Biochemist: Let's reason through a nanobody against the DUF2796 domain-containing protein from Gimesia chilikensis. Both sequences are numbered along the chain.
Target sequence: MGCKQEPENSASPDHNQKSEHHQHTDHDHAHLISVSDNSDIELEFLSSDKHSRLELNVLNSKTHKPFAIDAKKIQATFQTADQEIPVSLLPAPRTDDPNQMTSQFVIPFADLPQQLKLLNEFQVTFQVELNGKSVTGKLDHRNDHQHHHE
Starting nanobody: QVQLVESGGGLVQTGGSLRLSCAASGRTFKNYVMGWFRQAPGKEREFVSSINPAGFLKFYANSVKGRFTISRDNAKNTVYLQMNSLKAEDTAVYYCAALNPRYYDLDIPENYAYWGQGTQVTVSS

Backbone model:
């Protein structure tokens, strides 16, 4: 685990409020996702208004700092009520990522399949290649009457 | 049927900020892509921003990217447009609209099924 990275937004106080009793998640649509069969990493999925793209950050699961990997892409499969929609997230290395490695994968909104532009409720599965093994993270995003997260 | 009512417009100086709100009536609000459009005098209605029902895919016209932020609160049936670093060219009537779900082109006004009556934003030098 020599791939320690710190985001440029280095306001670390957001990690001090990880209490499951509050049901509090990162605002701005960030979602933390555990991966199967691997306790070393977690994923952070979000949309970036500034860059007009979806971002998937690979993080150390204990420190929550960037964890760079040498995968050339991350396959994301969105599942709606009647479709499976595959999307490839491509490397966008952070400044502090080691050479030829990345802790961030992205897809610009302009490159998204049109079906995702109307997306309401969905499930998405991320397949991450790590040290020759494939691990998965899953997110189930439900849109119900309790969507208000003030 | 969805009825949309914009609010929060007004007079503001260049460089200032303003937050628009769009209140929707109707249980199906959470199923719509919502958009903001604007129309300056003598010009066509133009796309400003849109947000998908899930609230995480946000699109912006190039002229407002980095300055405007769209958001939604589905529990309150409300869409917001935070406008920062306002310029004289942002002066317009701003309209909230709900996309007809048969269409995917988000920047075409004719694809939107429901419209508010608009709120005036005036940016003075």
């Amino acid at each position: 685990m020599g791939c320690k990275q710190e985001p440029e937004n280095s306001a670390s106080p957001d990690h001090n409020q990880k209490s499951e009793h509050h049901q509090h998640t990162d605002h701005d649509h960030a979602h933390l996702i555990s991966v199967s069969d691997n306790s070393d990493i977690e994923l952070e999925f979000l949309s970036s208004d500034k860059h007009s793209r979806l971002e998937l950050n690979v993080l150390n699961s204990k420190t929550h700092k960037p964890f760079a990997i040498d995968a050339k892409k991350i396959q994301a499969t969105f599942q709606t009520a009647d479709q499976e929609i595959p999307v490839s997230l491509l490397p966008a290395p952070r400044t502090d990522d080691p050479n030829q490695m990345t802790s961030q994968f992205v897809i610009p909104f302009a490159d998204l399949p049109q079906q995702l532009k109307l997306l309401n409720e969905f499930q998405v599965t991320f397949q991450v290649e790590l040290n020759g093994k494939s691990v998965t993270g899953k997110l189930d995003h439900r849109n119900d009457h309790q969507h208000h997260h003030e | 049927q969805v009825q949309l009512v914009e609010s929060g417009g007004g007079l503001v100086q260049t460089g200032g900020s303003l937050r628009l709100s769009c209140a929707a009536s109707g249980r199906t609000f959470k199923n719509y892509v919502m958009g903001w459009f604007r129309q300056a005098p003598g010009k066509e209605r133009e796309f400003v921003s849109s947000i998908n029902p899930a609230g995480f895919l946000k699109f912006y016209a190039n002229s407002v990217k980095g300055r405007f932020t769209i958001s939604r609160d589905n529990a309150k049936n409300t869409v917001y447009l935070q406008m920062n670093s306002l310029k004289a060219e942002d002066t317009a009537v701003y309209y909230c609209a709900a996309l007809n779900p048969r269409y995917y082109d988000l920047d075409i006004p004719e694809n939107y099924a429901y419209w508010g009556q608009g709120t005036q934003v005036t940016v003075s030098s």
How does it sit?

Structural biologist: First, a caution: no binding was measured. The structures are computed, and so is every outcome we discuss, each being a model's prediction. In the starting pose, CDR2 does most of the work. Binder L57 lies among target L54, F109, L112 and L116, F59 packs against F109 and K117, and F56 covers F45, S47 and L54. K58 forms a salt bridge with D49. The side chain of N52 hydrogen-bonds to the backbone of L119. CDR1 adds N31, bonded to N120, and V33, against L118. CDR3 brings Y104 to Q114 and L118, and L106 to K117.

Biochemist: Take F to I at position 56 in CDR2 with L to Y at position 106 in CDR3. What happens?

Structural biologist: This design is strongly disfavored by the calculation, so the starting nanobody remains the working design. F56 had covered F45, S47 and L54, and L106 had rested on K117; the model now finds no pose it trusts. Isoleucine probably fills the space of the phenylalanine ring poorly, though the pair can't be separated.

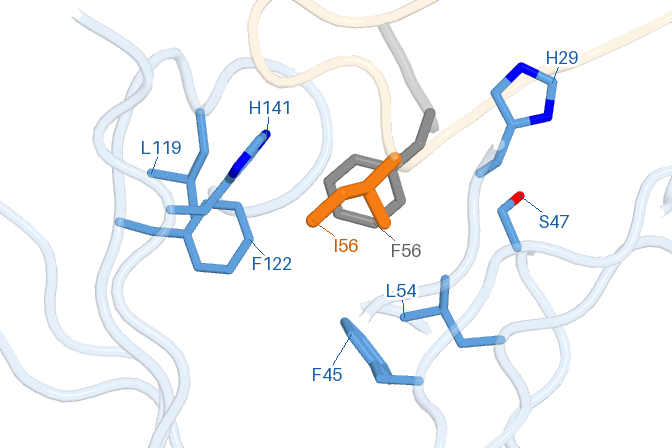
F56I, with the old side chain gray, the new one orange and target residues including F45, S47 and L54 blue. Dashes in these pictures mark polar contacts in a single prediction; a bond that most other predictions lack is treated as absent in the text.

Biochemist: Next, N to F at position 52 and K to M at position 58, both in CDR2, plus D to E at position 105 in CDR3?

Structural biologist: The calculation disfavors it heavily, and nothing is carried forward. N52 had bonded to the backbone of L119 and K58 had paired with D49, while D105 only grazed Q114. No reliable pose replaces them. Methionine has no charge to offer D49, which likely contributes.

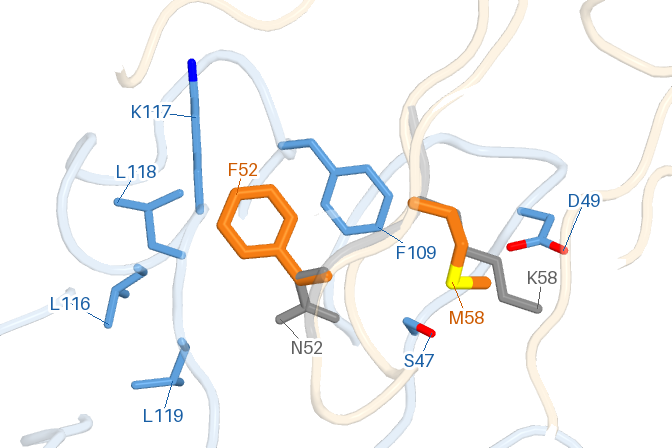
K58M and N52F laid onto the earlier pose, near target D49, K117 and L119.

Biochemist: What about F to V at position 59, at the end of CDR2, and Y to F at position 103 in CDR3?

Structural biologist: Again strongly disfavored by the calculation; the working design stands. F59 had packed on F109 and K117, whereas Y103 only brushed L118. The smaller valine probably covers less of F109, but the model gives no dependable pose in which to check.

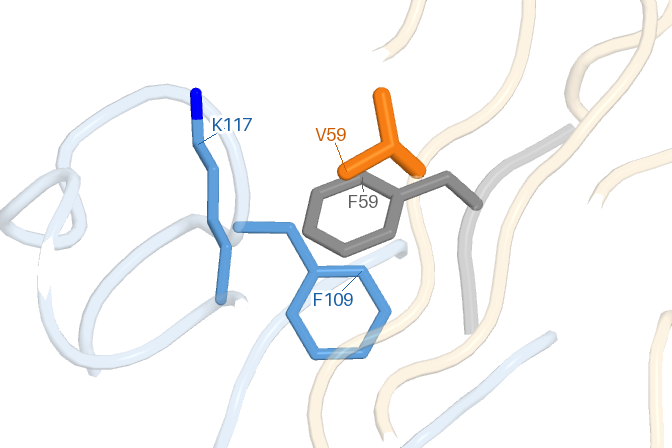
F59V beside target F109 and K117.

Biochemist: Then G to Y at position 55, F to L at position 59, and L to P at position 99 in CDR3?

Structural biologist: That design is disfavored by a wide margin in the calculation, and all three edits are dropped. The backbone of G55 had hydrogen-bonded to H29, F59 had covered F109 and K117, and L99 had only light contact with L118. The new pose is too uncertain to read. Leucine keeps F59's greasy character but loses its aromatic ring, a plausible part of the cost.

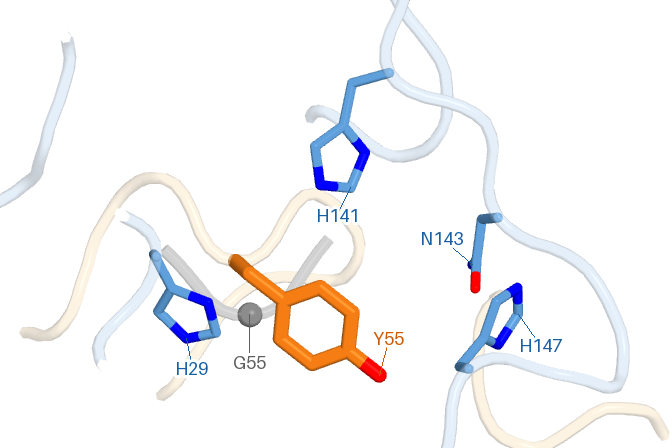
G55Y laid onto the earlier pose, near target H29, H141 and N143.

Biochemist: Now N to G at position 31 in CDR1, with G to D at position 55 and L to V at position 57 in CDR2?

Structural biologist: It is disfavored by the calculation, plainly rather than drastically, and the working design is unchanged. N31 had bonded to N120, G55 to H29 through its backbone, and L57 had packed among L54, F109, L112 and L116. Glycine has no side chain to replace the N31 bond, which may matter, but the model offers no firm pose.

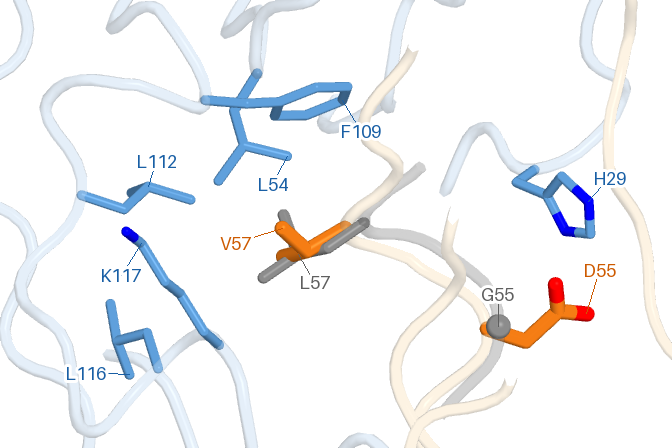
L57V and G55D, near target H29, L54, F109 and L112.

Biochemist: And N to D at position 31, P to L at position 53 and L to E at position 57?

Structural biologist: The calculation strongly disfavors this one, so none of it is kept. N31 had reached N120, P53 had packed on L118 and N120, and L57 had sat among greasy residues. A charged glutamate is a poor match for L54, F109, L112 and L116, a likely reason the placement becomes unreliable.

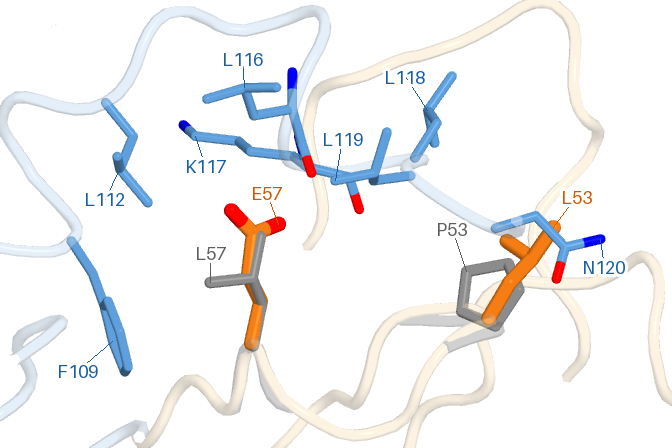
L57E and P53L laid onto the earlier pose, near target F109, L112, L116 and L118.

Biochemist: How about N to R at position 31 and V to Y at position 33 in CDR1, along with Y to I at position 103?

Structural biologist: Strongly disfavored in the calculation, leaving the working design as it was. The N31 bond to N120 and V33's packing on L118 both lose their confident placement, as does Y103's slight touch on L118. Tyrosine is much larger than valine and may crowd L118, but three edits moved together.

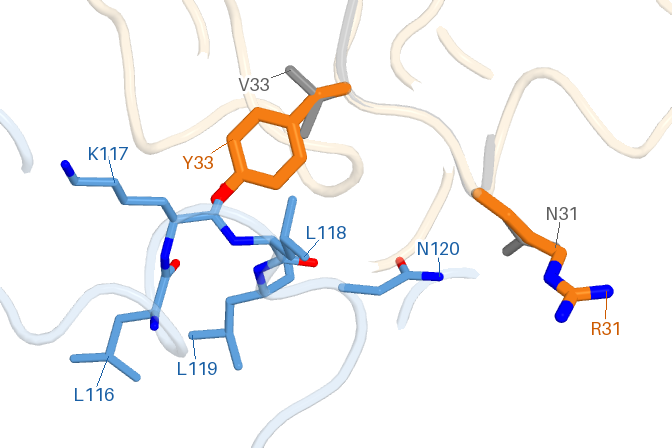
V33Y and N31R laid onto the earlier pose, near target L118, L119 and N120.

Biochemist: Staying in CDR3, Y to A at position 103 and Y to E at position 104?

Structural biologist: The calculation disfavors the pair clearly, though not severely, and neither edit is adopted. Y104 had packed on Q114 and L118, with Y103 just touching L118. Two aromatic rings go at once, which could weaken this edge, but without a trusted pose neither edit can be blamed alone.

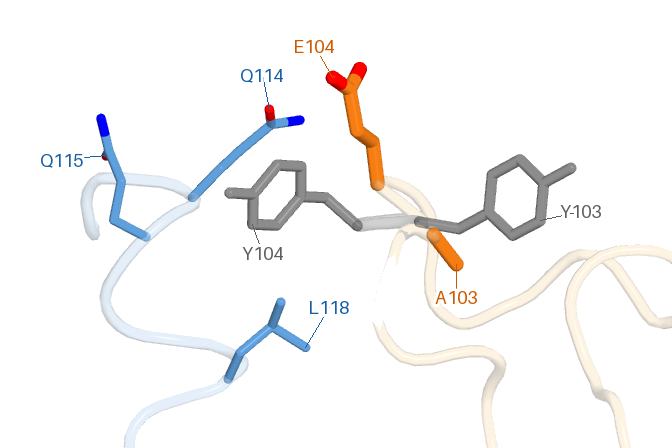
Y104E and Y103A laid onto the earlier pose, near target Q114 and L118.

Biochemist: Suppose position 52 goes from N to F while position 104 goes from Y to L?

Structural biologist: This is strongly disfavored by the calculation; the working design keeps both original residues. N52 had held the backbone of L119, and Y104 had packed on Q114 and L118. Phenylalanine can't make a side-chain hydrogen bond like asparagine's, a probable loss, though no steady pose emerges to confirm it.

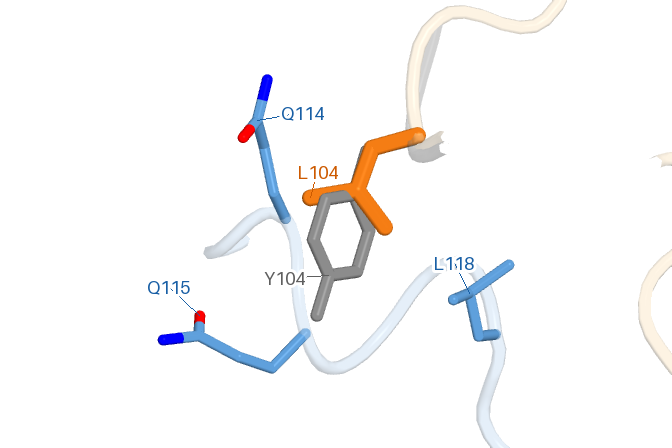
Y104L laid onto the earlier pose, near target Q114, Q115 and L118.

Biochemist: Next, K to Y at position 30 in CDR1, A to E at position 54 in CDR2, and L to R at position 106 in CDR3?

Structural biologist: A large penalty: the calculation disfavors the design, and the starting residues stay. K30 had only skimmed N120, N143 and H145. A54 had bonded backbone to backbone with L119 and packed on N120, and L106 had rested on K117. Arginine at 106 would put one positive charge near another, which may help explain why no pose holds.

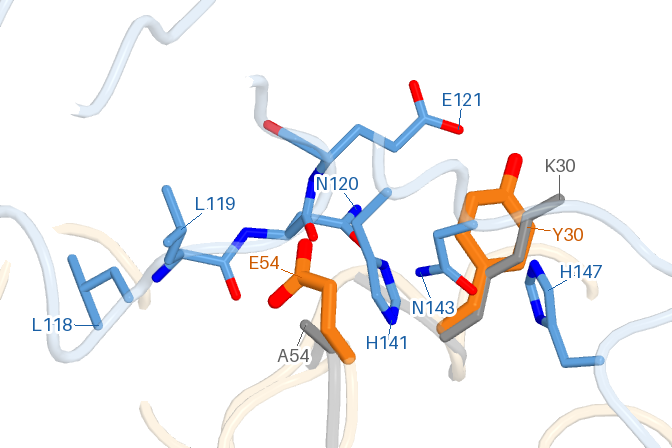
A54E and K30Y laid onto the earlier pose, near target L119, N120 and H141.

Biochemist: L to I at position 57, Y to E at position 104 and L to W at position 106?

Structural biologist: This design is favored by the calculation, by a clear margin, and all three edits enter the working design. I57 still packs on F109 and L112 and adds K117, but gives up L54 and L116. E104 keeps Q114 and loses L118. W106 still lies on K117, probably with more surface than leucine had. The pose shifts too: N52 now bonds to the backbone of K117, the backbone of K30 bonds to N120, and V33 barely meets L118. The gain belongs to the set.

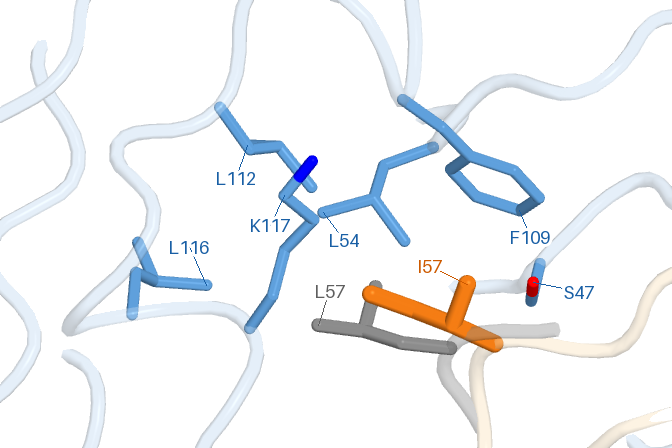
L57I near target L54, F109, L112, L116 and K117.

Biochemist: With those in place, K to R at position 30 and V to P at position 33, both in CDR1?

Structural biologist: Strongly favored by the calculation, so both edits join the working design. R30 keeps its backbone bond to N120 and its positive charge, though it loses some packing there. P33 now packs on L118, where V33 had made little contact. In the shifted pose, P101 bonds to Q114 through its backbone and packs on L118, while W106 gains a hydrogen bond to Q114. Two backbone bonds from A54 disappear. The better cover over L118 may drive the gain, but the edits aren't separated.

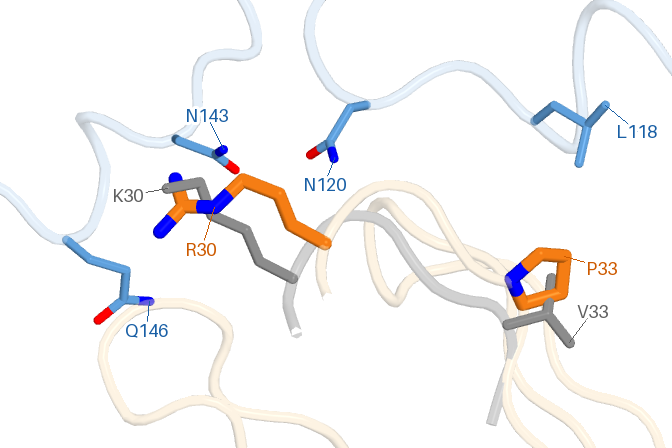
K30R and V33P, near target L118, N120, N143 and Q146.

Biochemist: From there, N to W at position 52, A to Y at position 54 and W to H at position 106?

Structural biologist: The calculation disfavors it strongly, and the working design holds. N52 had bonded to the backbone of K117, A54 had packed on N120, and W106 had met both K117 and Q114. None of these contacts can be placed with confidence now. Tyrosine is far bulkier than alanine and may not fit beside N120.

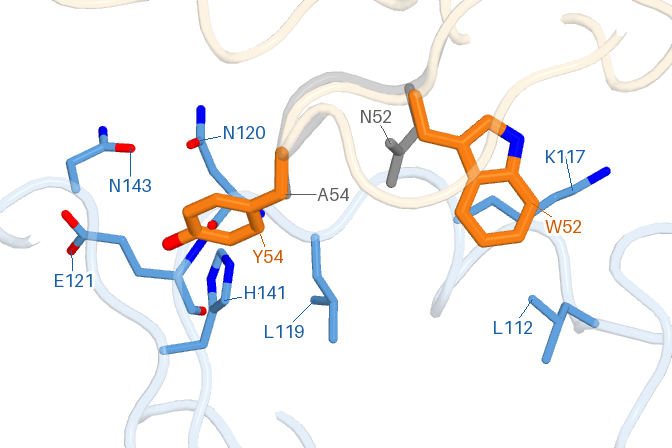
A54Y and N52W laid onto the earlier pose, near target K117, L119 and N120.

Biochemist: What of R to E at position 30, A to F at position 54 and I to Q at position 57?

Structural biologist: Also strongly disfavored by the calculation, with no edit retained. R30's backbone had bonded to N120, A54 had packed there too, and I57 had sat on F109, L112 and K117. Glutamine is polar where the target is largely greasy, a likely mismatch, but the pose is unresolved.

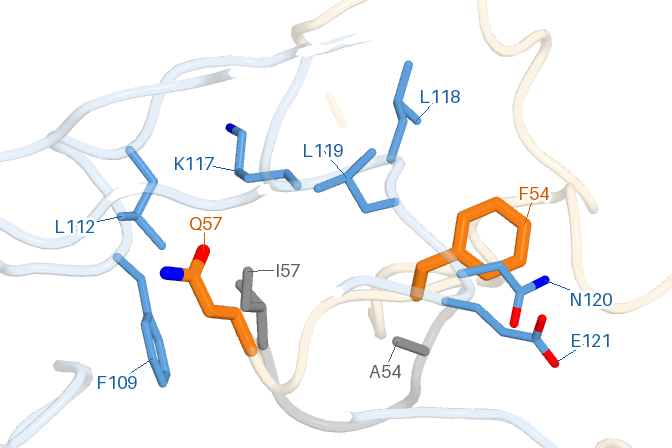
I57Q and A54F laid onto the earlier pose, near target F109, L112, K117 and N120.

Biochemist: F to M at position 59, and P to G at position 101 in CDR3?

Structural biologist: The calculation disfavors this design, moderately, and the working design stays put. Here the pose can be read. M59 loses F59's steady contact with F109 and K117, and G101 only grazes Q114 and L118, where P101 had bonded and packed. The K58 salt bridge to D49 and the W106 bond to Q114 also go, while A54's backbone gains a bond to H141. Glycine's lack of a side chain fits the lost packing on L118.

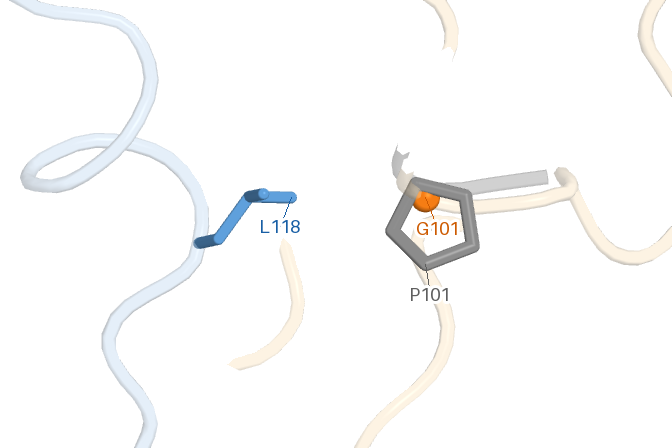
P101G beside target L118.

Biochemist: N to D at position 31, Y to A at position 103, and A to L at position 113, late in CDR3?

Structural biologist: Strongly disfavored by the calculation, and nothing carries over. Yet the edited positions hardly change: residue 31 still just brushes N120, residue 103 keeps its backbone bond to Q114, and residue 113 has no steady contact either way. The pose shifts and W106 loses its bond to Q114. That alone doesn't explain so large a drop.

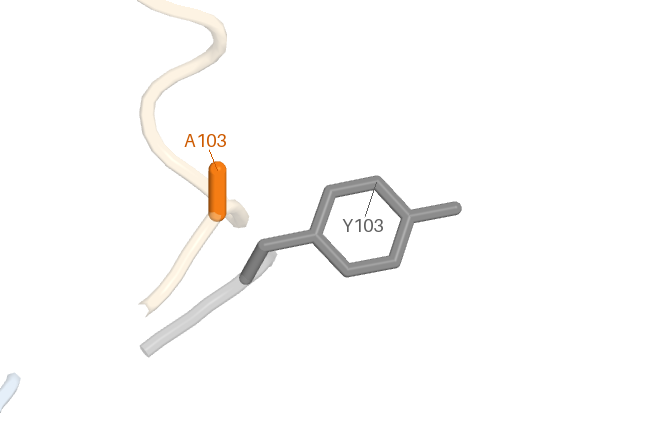
Y103A, with no target residue close enough to be drawn.

Biochemist: And N to H at position 31 with G to K at position 55?

Structural biologist: It is disfavored by the calculation to a moderate degree, so the working design is retained. H31 touches N120 as lightly as N31 did, K55 merely grazes N143, and the backbone of P53 picks up a bond to N143. These contacts don't account for the result.

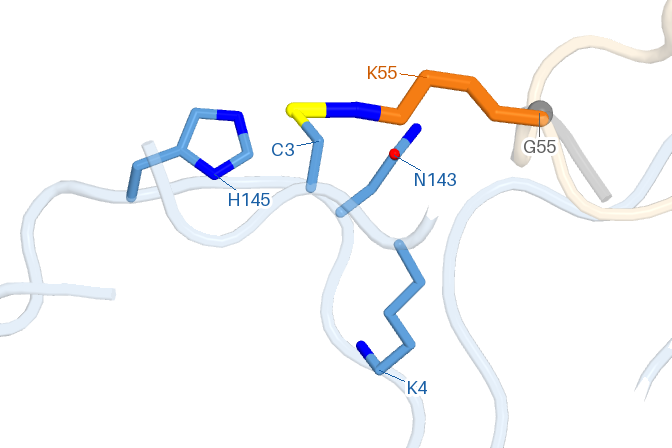
G55K, near target C3, K4, N143 and H145.

Biochemist: So which design comes out ahead, and what does it carry?

Structural biologist: The working design with K30R, V33P, L57I, Y104E and L106W, which the calculation strongly favors over the start.
Best design: QVQLVESGGGLVQTGGSLRLSCAASGRTFRNYPMGWFRQAPGKEREFVSSINPAGFIKFYANSVKGRFTISRDNAKNTVYLQMNSLKAEDTAVYYCAALNPRYEDWDIPENYAYWGQGTQVTVSS

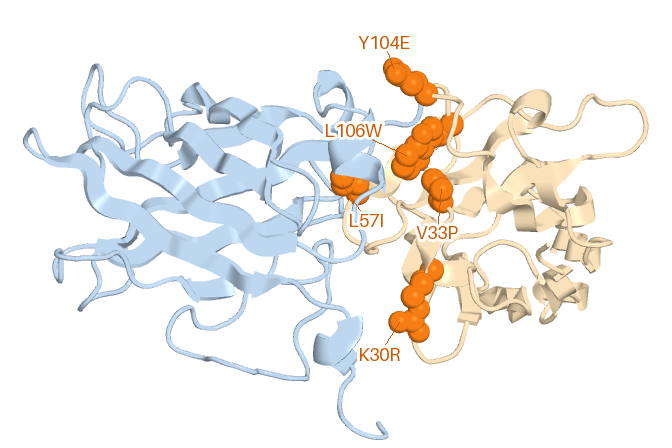
The whole complex, target pale blue and binder pale orange, with the side chains that differ from the start as orange spheres.

Biochemist: What does this target want from a binder?

Structural biologist: The predictions favor a greasy CDR2 core. Position 57 wants a branched aliphatic such as isoleucine against F109 and L112; designs with glutamate or glutamine there fare badly, and valine fared worse in mixed company. Keep phenylalanine at 59, since valine, leucine and methionine all appear in disfavored designs, and at 56, where only isoleucine was tried. Keep K58 for D49, asparagine at 52 for the target's backbone, and a small residue at 54. Large aromatics at 52, and large side chains at 54, appear only in disfavored designs.

In CDR1, proline at 33 suits L118, and arginine at 30 is favored alongside it; tyrosine or glutamate at 30 is not. In CDR3, tryptophan at 106 serves K117 and Q114, while tyrosine, arginine and histidine there sit in disfavored designs. P101 is worth keeping for L118 and Q114. Glutamate at 104 depends on its company: disfavored with Y103A, favored with L57I and L106W. Changes at 31, 55 and 103 never helped, but always came with others, so the safest reading is to leave those positions alone.